# Minibinder mutations against a Marinoscillum VOC domain-containing protein

The target is a VOC domain-containing protein from Marinoscillum.

Target sequence: MNLMISNLNNSVAFYRNLFNRMPVSLSFDTARFTWEEKDILLTETGKRPEVKSCHTVEVHSVEHLHEMYARIKRYISQYDWHSQCKILDKQFAVSDPDGHQWIIKQGEVEINCSIADYCFLEQTTK

Starting binder: GIKKKLKFKGIDDDDIYDDFMFFFNTLKRIFKPGEDSFVLEPEEKENGKWTITIFLVMKSESPSEEFLKEVQ

Folding the sequences together gives this model.
């Protein structure tokens, strides 16, 4: 998947903390992460994107879900741009610096719209 | 392209990340944007050491002297 972003350094820092890993590659205006069999390309355009994406990802355990939540919440609490991240019913939602939303859920629970900023567009990951 | 490997060593993952990003941003400042590019591929080796592979793709100009100093 390809996400349009405004600032590469900010997004790399965010996604490193969300995925708990280094990017697999960095170029002048792109970064690439692999996580949970997903290939995520960040492309810096220099301005905030008008089209915001929404991604839903399932993790295998509640422990992994809570580890991710704790890590990303600690990270965003240290960051000046905002601090909104909510967890409820074995899922949490977080937005990246450009408003791209990630919903992380454990198992088959339905997406809780009370924690999400907007309704989703489903994405095919292949 | 030109391939070069640099080795990084830090106390923990945050130190390595900070050093890597400082290096990346240093290259970005001296690199001429546009048609030329570089790609850094960090890879953790055994025992906590990190290797960065650098690929250069040049289309418009030879690399600057500052860029060559940073990778040599």
């Amino acid at each position: 998947m390809n996400l349009m972003i405004s600032n590469l350094n900010n997004s790399v820092a965010f996604y490193r903390n969300l995925f708990n890993r280094m990017p697999v590659s960095l170029s002048f205006d792109t970064a690439r992460f692999t996580w949970e069999e997903k290939d995520i390309l960040l492309t810096e355009t220099g301005k905030r994107p008008e089209v915001k994406s929404c991604h839903t990802v399932e993790v295998h355990s509640v422990e992994h879900l809570h580890e991710m939540y704790a890590r990303i919440k600690r990270y965003i609490s240290q960051y000046d741009w905002h601090s909104q991240c909510k967890i409820l019913d074995k899922q949490f939602a977080v937005s990246d610096p450009d408003g791209h939303q990630w919903i992380i859920k454990q198992g088959e629970v339905e997406i809780n719209c009370s924690i999400a900023d907007y309704c989703f567009l489903e994405q095919t990951t292949k | 392209g030109i391939k070069k490997k640099l080795k990084f060593k830090g106390i923990d993952d945050d130190d390595i990340y900070d050093d890597f990003m400082f290096f990346f941003n240093t290259l970005k400042r001296i690199f001429k944007p546009g048609e030329d590019s570089f790609v850094l591929e960090p890879e953790e080796k055994e025992n906590g050491k990190w290797t960065i592979t650098i690929f250069l793709v040049m289309k418009s100009e030879s690399p600057s002297e500052e860029f060559l100093k940073e990778v040599q």

All structures and outcomes here come from computation, and none has been measured in an experiment.

## F31H

The first candidate puts histidine in place of binder Phe31, a loop residue that grazes target Phe28. Against the starting design, it likely loses on predicted binding by a wide margin. No reliable bound arrangement emerges. Histidine keeps a ring but is smaller and more polar, so hydrophobic bulk may matter here, either beside the target's ring or within the binder. The starting design remains the incumbent, the best design so far.

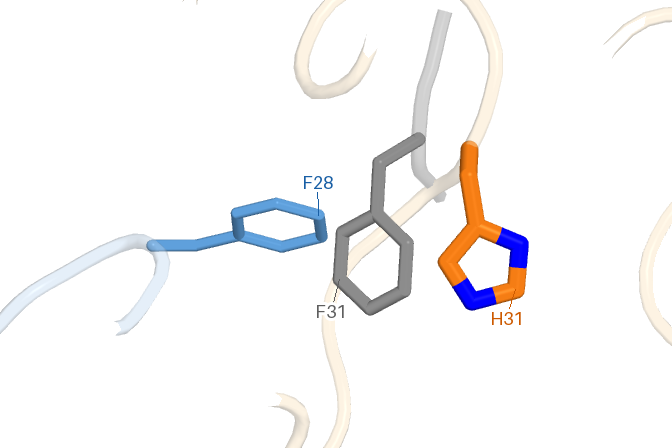
F31H beside target Phe28, with the old side chain in gray, the new one in orange and the target in blue. Each close-up shows one of several predicted models, with close polar atoms joined by dashes; a bond that most other predictions lack is treated as absent in the text.

## K7E and S62K

Binder Lys7 in the first strand becomes glutamate, and Ser62 in the second helix becomes lysine. Neither original residue keeps a steady contact with the target. Swap in both and the binder is predicted to bind much like the incumbent. The new side chains also stay out of the interface, which probably explains why the charge changes matter so little. Neither is kept.

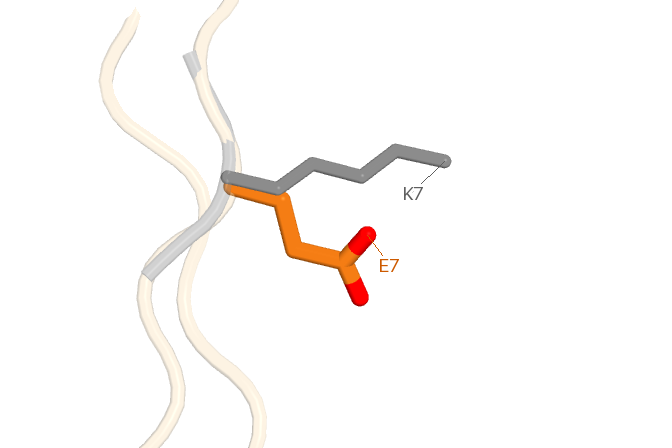
K7E, with no target residue near enough to be drawn.

## F31P

Proline replaces binder Phe31, the loop residue at the edge of target Phe28. The mutation seems to hurt predicted binding badly, and the candidate cannot be placed on the target with confidence. Proline removes the aromatic ring and restricts the backbone, and either change could upset the loop. Phe31 stays.

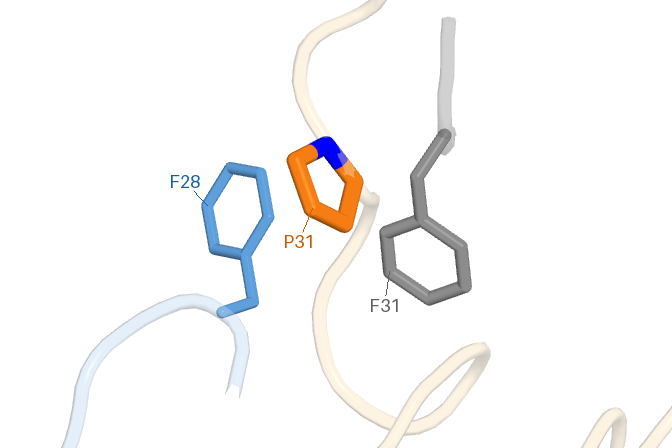
F31P laid onto the incumbent's pose, beside target Phe28.

## Y17V and F38W

Binder Tyr17, in the first helix, lies against target Arg16 and Met22 and becomes valine. Binder Phe38, in the second strand, rests on target Phe28 and becomes tryptophan. Against the incumbent, the pair likely wins on predicted binding by a large margin.

Val17 still touches target Arg16 but no longer reaches Met22, while Trp38 covers target Ser27 as well as Phe28. Elsewhere, binder Phe20 gains contact with target Pro23, and binder Phe24 with target Asn9. Target Arg16 loses its hydrogen bond to the backbone of binder Asp13 and its salt bridge to binder Asp14, and binder Met21 leaves target Val12.

A smaller residue at position 17 may let the helix settle differently, though this candidate alone cannot separate the mutations. Both are carried forward in the new incumbent.

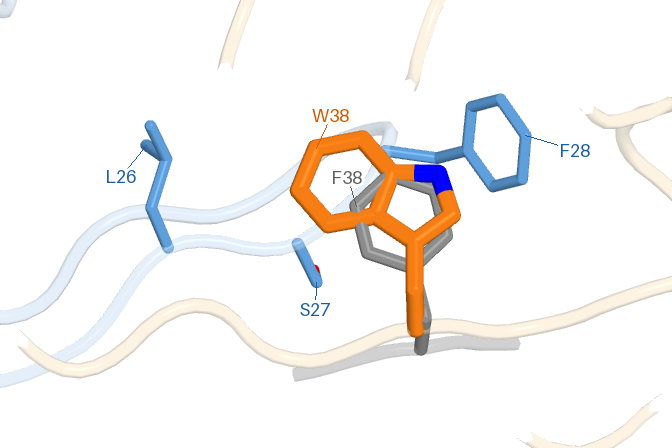
F38W with target Leu26, Ser27 and Phe28.

## I16V and N25R

Both mutations fall in the binder's first helix, where Ile16 brushes target Met22 and Asn25 hydrogen-bonds to target Asn9. With valine and arginine swapped in, the binder ends up far weaker in the prediction and has no dependable docking position. Arginine may be too long for the polar contact that asparagine makes, but the shorter valine could also contribute. Both mutations are dropped.

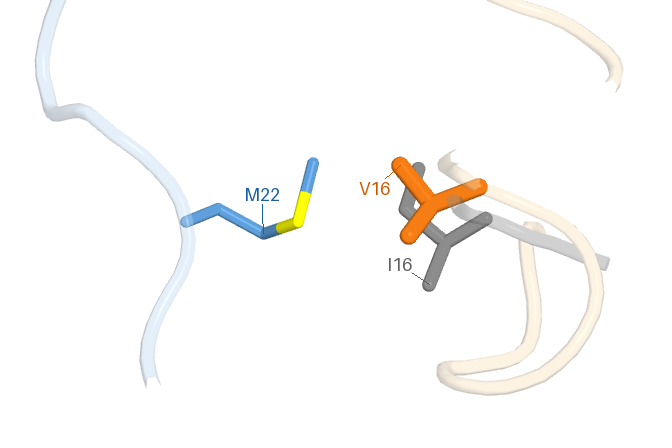
I16V laid onto the incumbent's pose, near target Met22.

## F20E

Binder Phe20 projects from the first helix onto target Met22, Pro23 and Leu26, and this candidate makes it glutamate. The change seems to hurt modelled binding severely, leaving no trustworthy complex. Those target residues form a nonpolar patch, so the likely cost is lost ring packing together with a charge placed where it is poorly solvated. The incumbent stands.

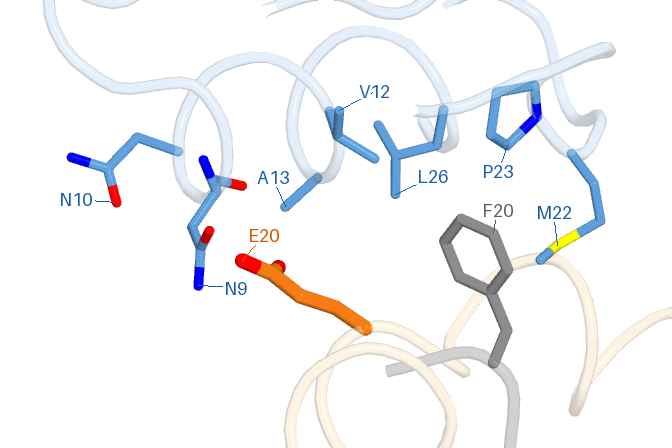
F20E laid onto the incumbent's pose, among target residues including Val12, Met22, Pro23 and Leu26.

## V17Y

Binder Val17, which touches target Arg16, returns to tyrosine while binder Trp38 remains. Against the incumbent, this likely loses heavily on predicted binding, and the binder's placement becomes uncertain. Valine is therefore strongly favored in this background, perhaps because tyrosine crowds the helix against the target. Tyrosine does fit in the starting design, so its effect may depend partly on position 38. Val17 is retained.

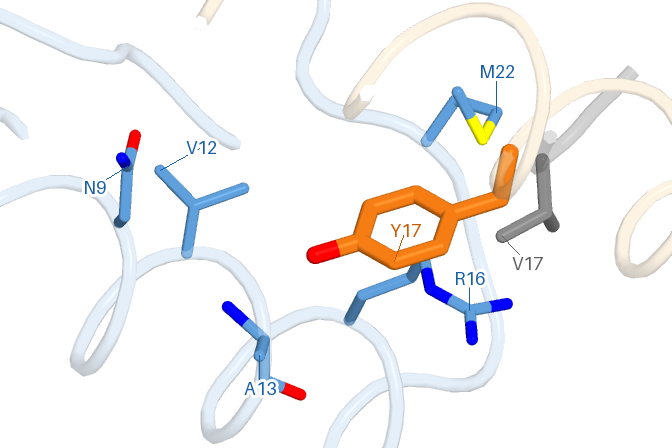
V17Y with target Asn9, Val12, Ala13, Arg16 and Met22.

## F20Y and D36E

Binder Phe20, seated on target Met22, Pro23 and Leu26, gains a hydroxyl. Binder Asp36, a loop residue just within reach of target Phe28, lengthens to glutamate. Swap in the pair and the expected result is a much weaker binder, with no well-defined bound structure. A hydroxyl could be costly on this nonpolar patch, consistent with F20E, but the loop mutation cannot be ruled out. Neither is adopted.

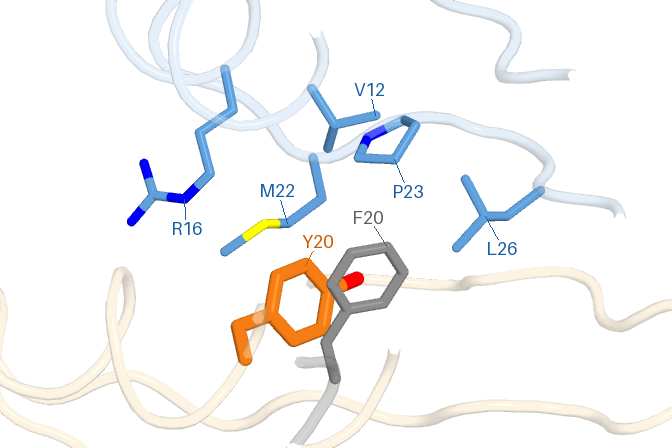
F20Y with target Val12, Arg16, Met22, Pro23 and Leu26.

## P33K

Lysine replaces binder Pro33, a loop residue lying against target Phe28. The mutation seems to make little difference to predicted binding. Lys33 keeps the contact with target Phe28 and adds a salt bridge to target Asp29. Its hydrocarbon stem plausibly stands in for the proline ring, while a salt bridge exposed to water often brings little net gain. The incumbent keeps Pro33.

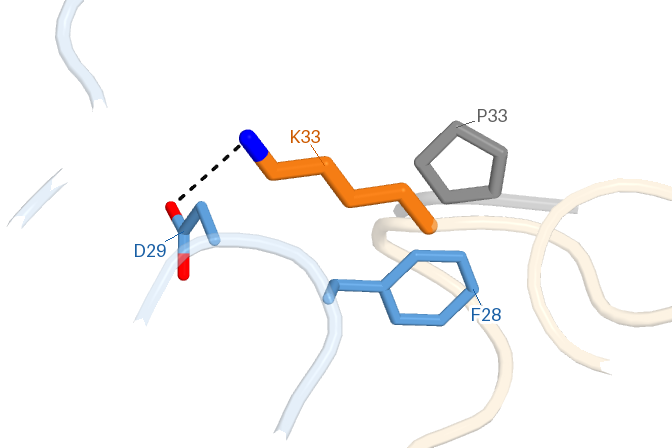
P33K with target Phe28 and Asp29.

## P33T

Binder Pro33, on target Phe28, now becomes threonine. Against the incumbent, this candidate likely loses a great deal of predicted binding, and its position on the target is unresolved. Since lysine is tolerated, proline itself is not essential. The short, branched, polar threonine may cover the target's ring poorly or favor another loop shape. It is set aside.

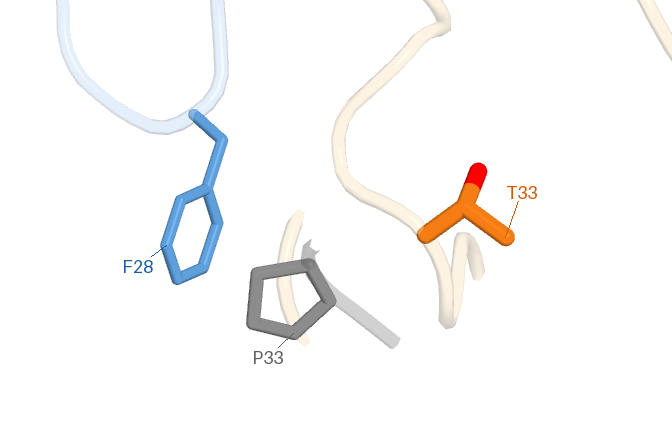
P33T beside target Phe28.

## F31E and V39T

In the incumbent, binder Phe31 rests against target Phe28, and binder Val39 in the second strand lightly touches target Ser25 and Leu26. Swap in glutamate and threonine, respectively, and predicted binding ends up far weaker. The complex is too uncertain to show new contacts. Loss of the ring at position 31 could be enough, given the earlier candidates there, but the share due to V39T is unknown. Both are discarded.

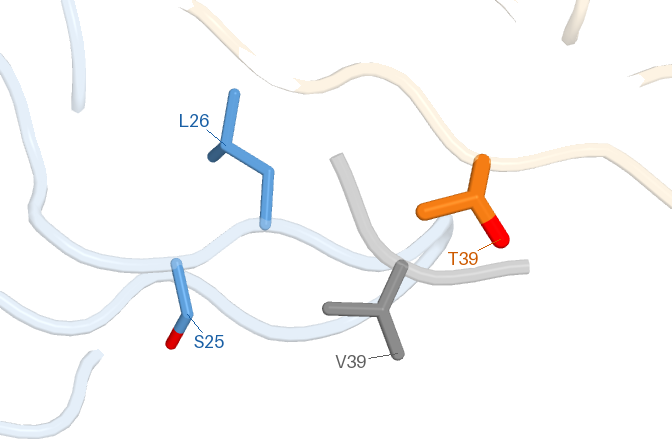
V39T with target Ser25 and Leu26.

## F31Q

Glutamine takes the place of binder Phe31 against target Phe28. This seems to do major harm to computed binding, and no convincing complex forms. Glutamine is neutral, so a loss here does not require a charge. Every replacement tried removes the large nonpolar ring, which suggests that this is the feature that counts. The incumbent is unchanged.

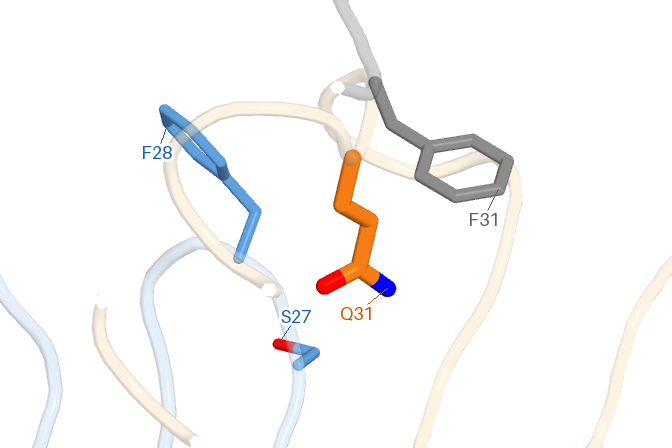
F31Q with target Ser27 and Phe28.

## V39Q

Binder Val39, in slight contact with target Ser25 and Leu26, becomes glutamine. Against the incumbent, it likely falls far behind on predicted binding, with no reliable placement. Such slight contacts do not explain so large an effect. Valine favors strand geometry and may help position neighboring binder Leu40 for its backbone hydrogen bond to target Leu26. Val39 stays.

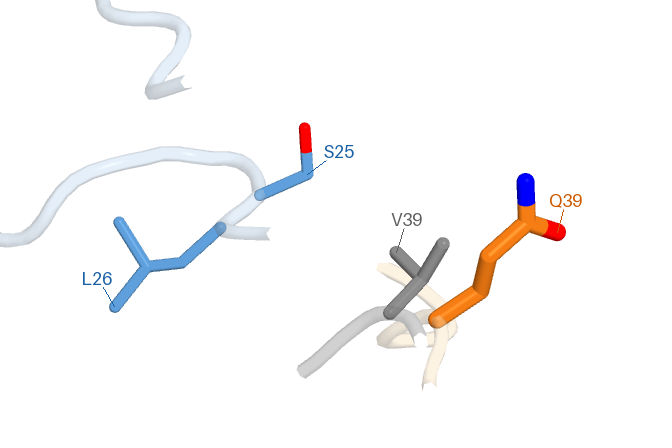
V39Q laid onto the incumbent's pose, with target Ser25 and Leu26.

## W38F

Binder Trp38, lying over target Ser27 and Phe28, returns to phenylalanine while binder Val17 remains. With this swap, the design ends up a stronger binder in the prediction.

Phe38 reaches the same target residues. Binder Met21 gains contact with target Leu26, and binder Lys28 regains its packing against target Phe28 and its salt bridge to target Glu44. Binder Phe24 loses contact with target Asn9. The smaller ring appears sufficient for this surface and may leave the helix more room to settle. This candidate becomes the incumbent.

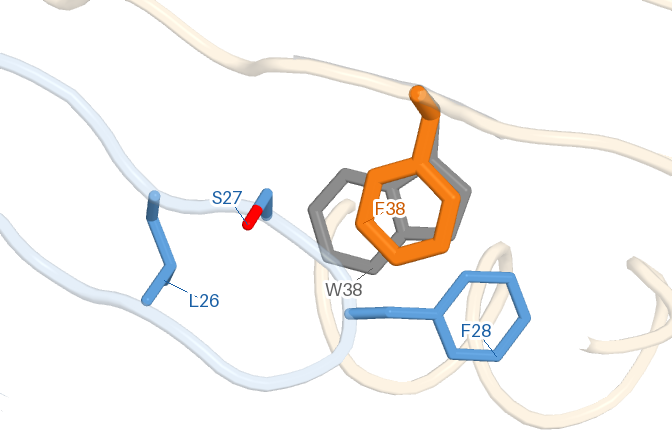
W38F with target Leu26, Ser27 and Phe28.

## F24S and L40W

Binder Phe24, in the first helix, sits on target Leu8 and Leu26 and becomes serine. Binder Leu40, in the second strand, shares a backbone hydrogen bond with target Leu26 and becomes tryptophan. Together they seem to hurt predicted binding greatly, leaving the bound arrangement in doubt. Serine probably leaves the target's leucines uncovered, and tryptophan could crowd the paired strands, but their effects cannot be separated. Neither is kept.

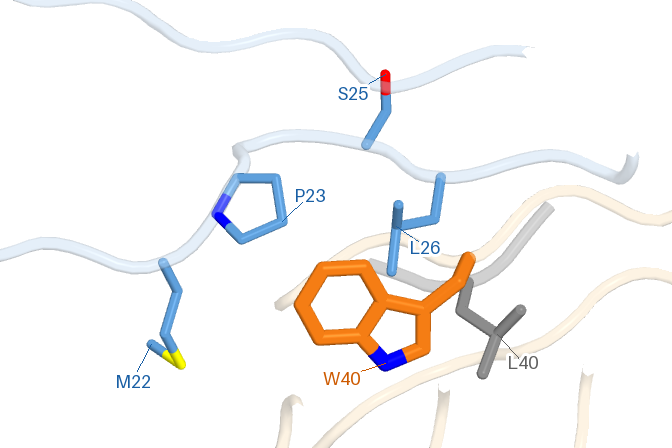
L40W with target Met22, Pro23, Ser25 and Leu26.

## I16F and E41D

Binder Ile16, which skims target Met22, grows to phenylalanine. Binder Glu41, lying against target Ser25 from the second strand, shortens to aspartate. Against the incumbent, the pair likely loses on modelled binding by a wide margin, and no dependable structure results. The ring might disrupt helix packing, while aspartate has less reach and suits strands poorly. Either could be responsible, and the incumbent holds.

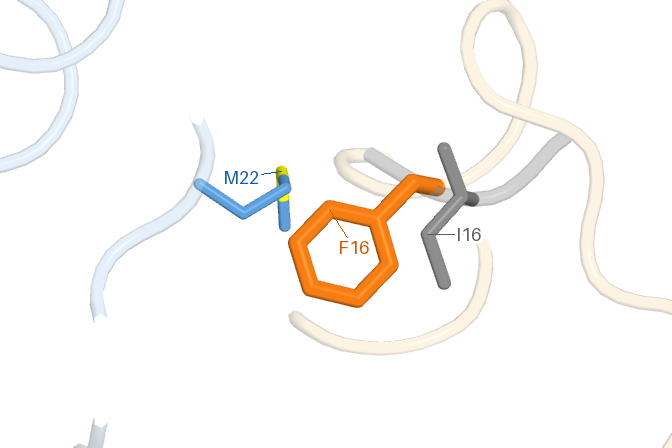
I16F laid onto the incumbent's pose, near target Met22.

## W50P

Binder Trp50, in the third strand, presses against target Met22. Swap in proline and the binder is expected to be much weaker, without a clear position on the target. Proline removes a broad nonpolar surface and the backbone hydrogen used in strand pairing, so both interface and fold may suffer. Trp50 is retained.

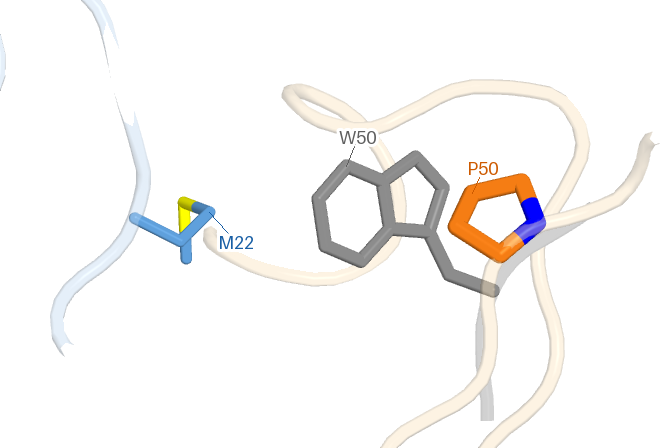
W50P laid onto the incumbent's pose, beside target Met22.

## K28L

Leucine replaces binder Lys28 in the first helix. The lysine lies along target Phe28, hydrogen-bonds to that residue's backbone and forms a salt bridge with target Glu44. The mutation seems to hurt predicted binding sharply, and the complex cannot be modelled with confidence. Leucine offers nonpolar surface but no charged tip, so loss of the polar contacts is the likely cause. Lys28 stays.

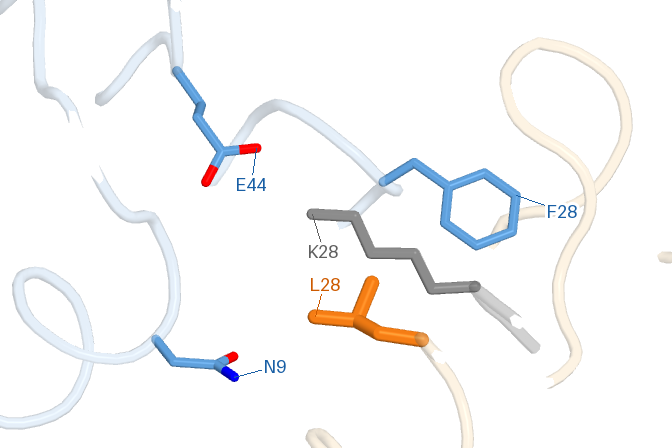
K28L with target Asn9, Phe28 and Glu44.

## The resulting design

The best design overall is the W38F candidate: GIKKKLKFKGIDDDDIVDDFMFFFNTLKRIFKPGEDSFVLEPEEKENGKWTITIFLVMKSESPSEEFLKEVQ

Its interface is modelled with confidence, and it is predicted to bind far better than the starting design. Because position 38 has returned to phenylalanine, Y17V is the only difference and accounts for the net gain.

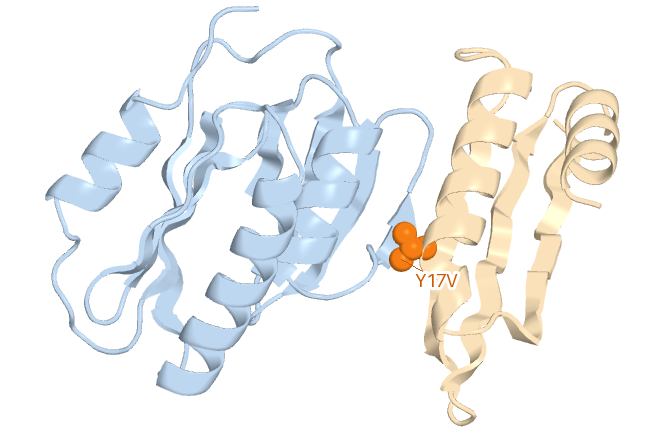
The whole final complex, with the target in pale blue, the binder in pale orange and the Y17V side chain as orange spheres.

## What this target wants from a binder

The predictions favor nonpolar rings over the target's hydrophobic surface: binder Phe20 on target Met22, Pro23 and Leu26, binder Phe24 on target Leu8 and Leu26, and binder Trp50 on target Met22. Binder Phe31, Pro33 and Phe38 gather around target Phe28. Extra bulk is not always favored, since valine outperforms tyrosine at binder position 17, beside target Arg16, and phenylalanine outperforms tryptophan at 38.

The favored polar contacts join binder Lys28 to target Glu44 and the Phe28 backbone, binder Asn25 to target Asn9, and the backbone of binder Leu40 to that of target Leu26. Lysine is tolerated at binder position 33, but its extra salt bridge brings no clear predicted gain.

On the binder, the predictions argue against polar replacements for Phe20 or Phe31, proline at 31 or 50, threonine at 33, glutamine at 39 and leucine at 28. Mutations at 16, 24, 25, 36, 40 and 41 were tried only in pairs, so the case for keeping each of those residues is less certain.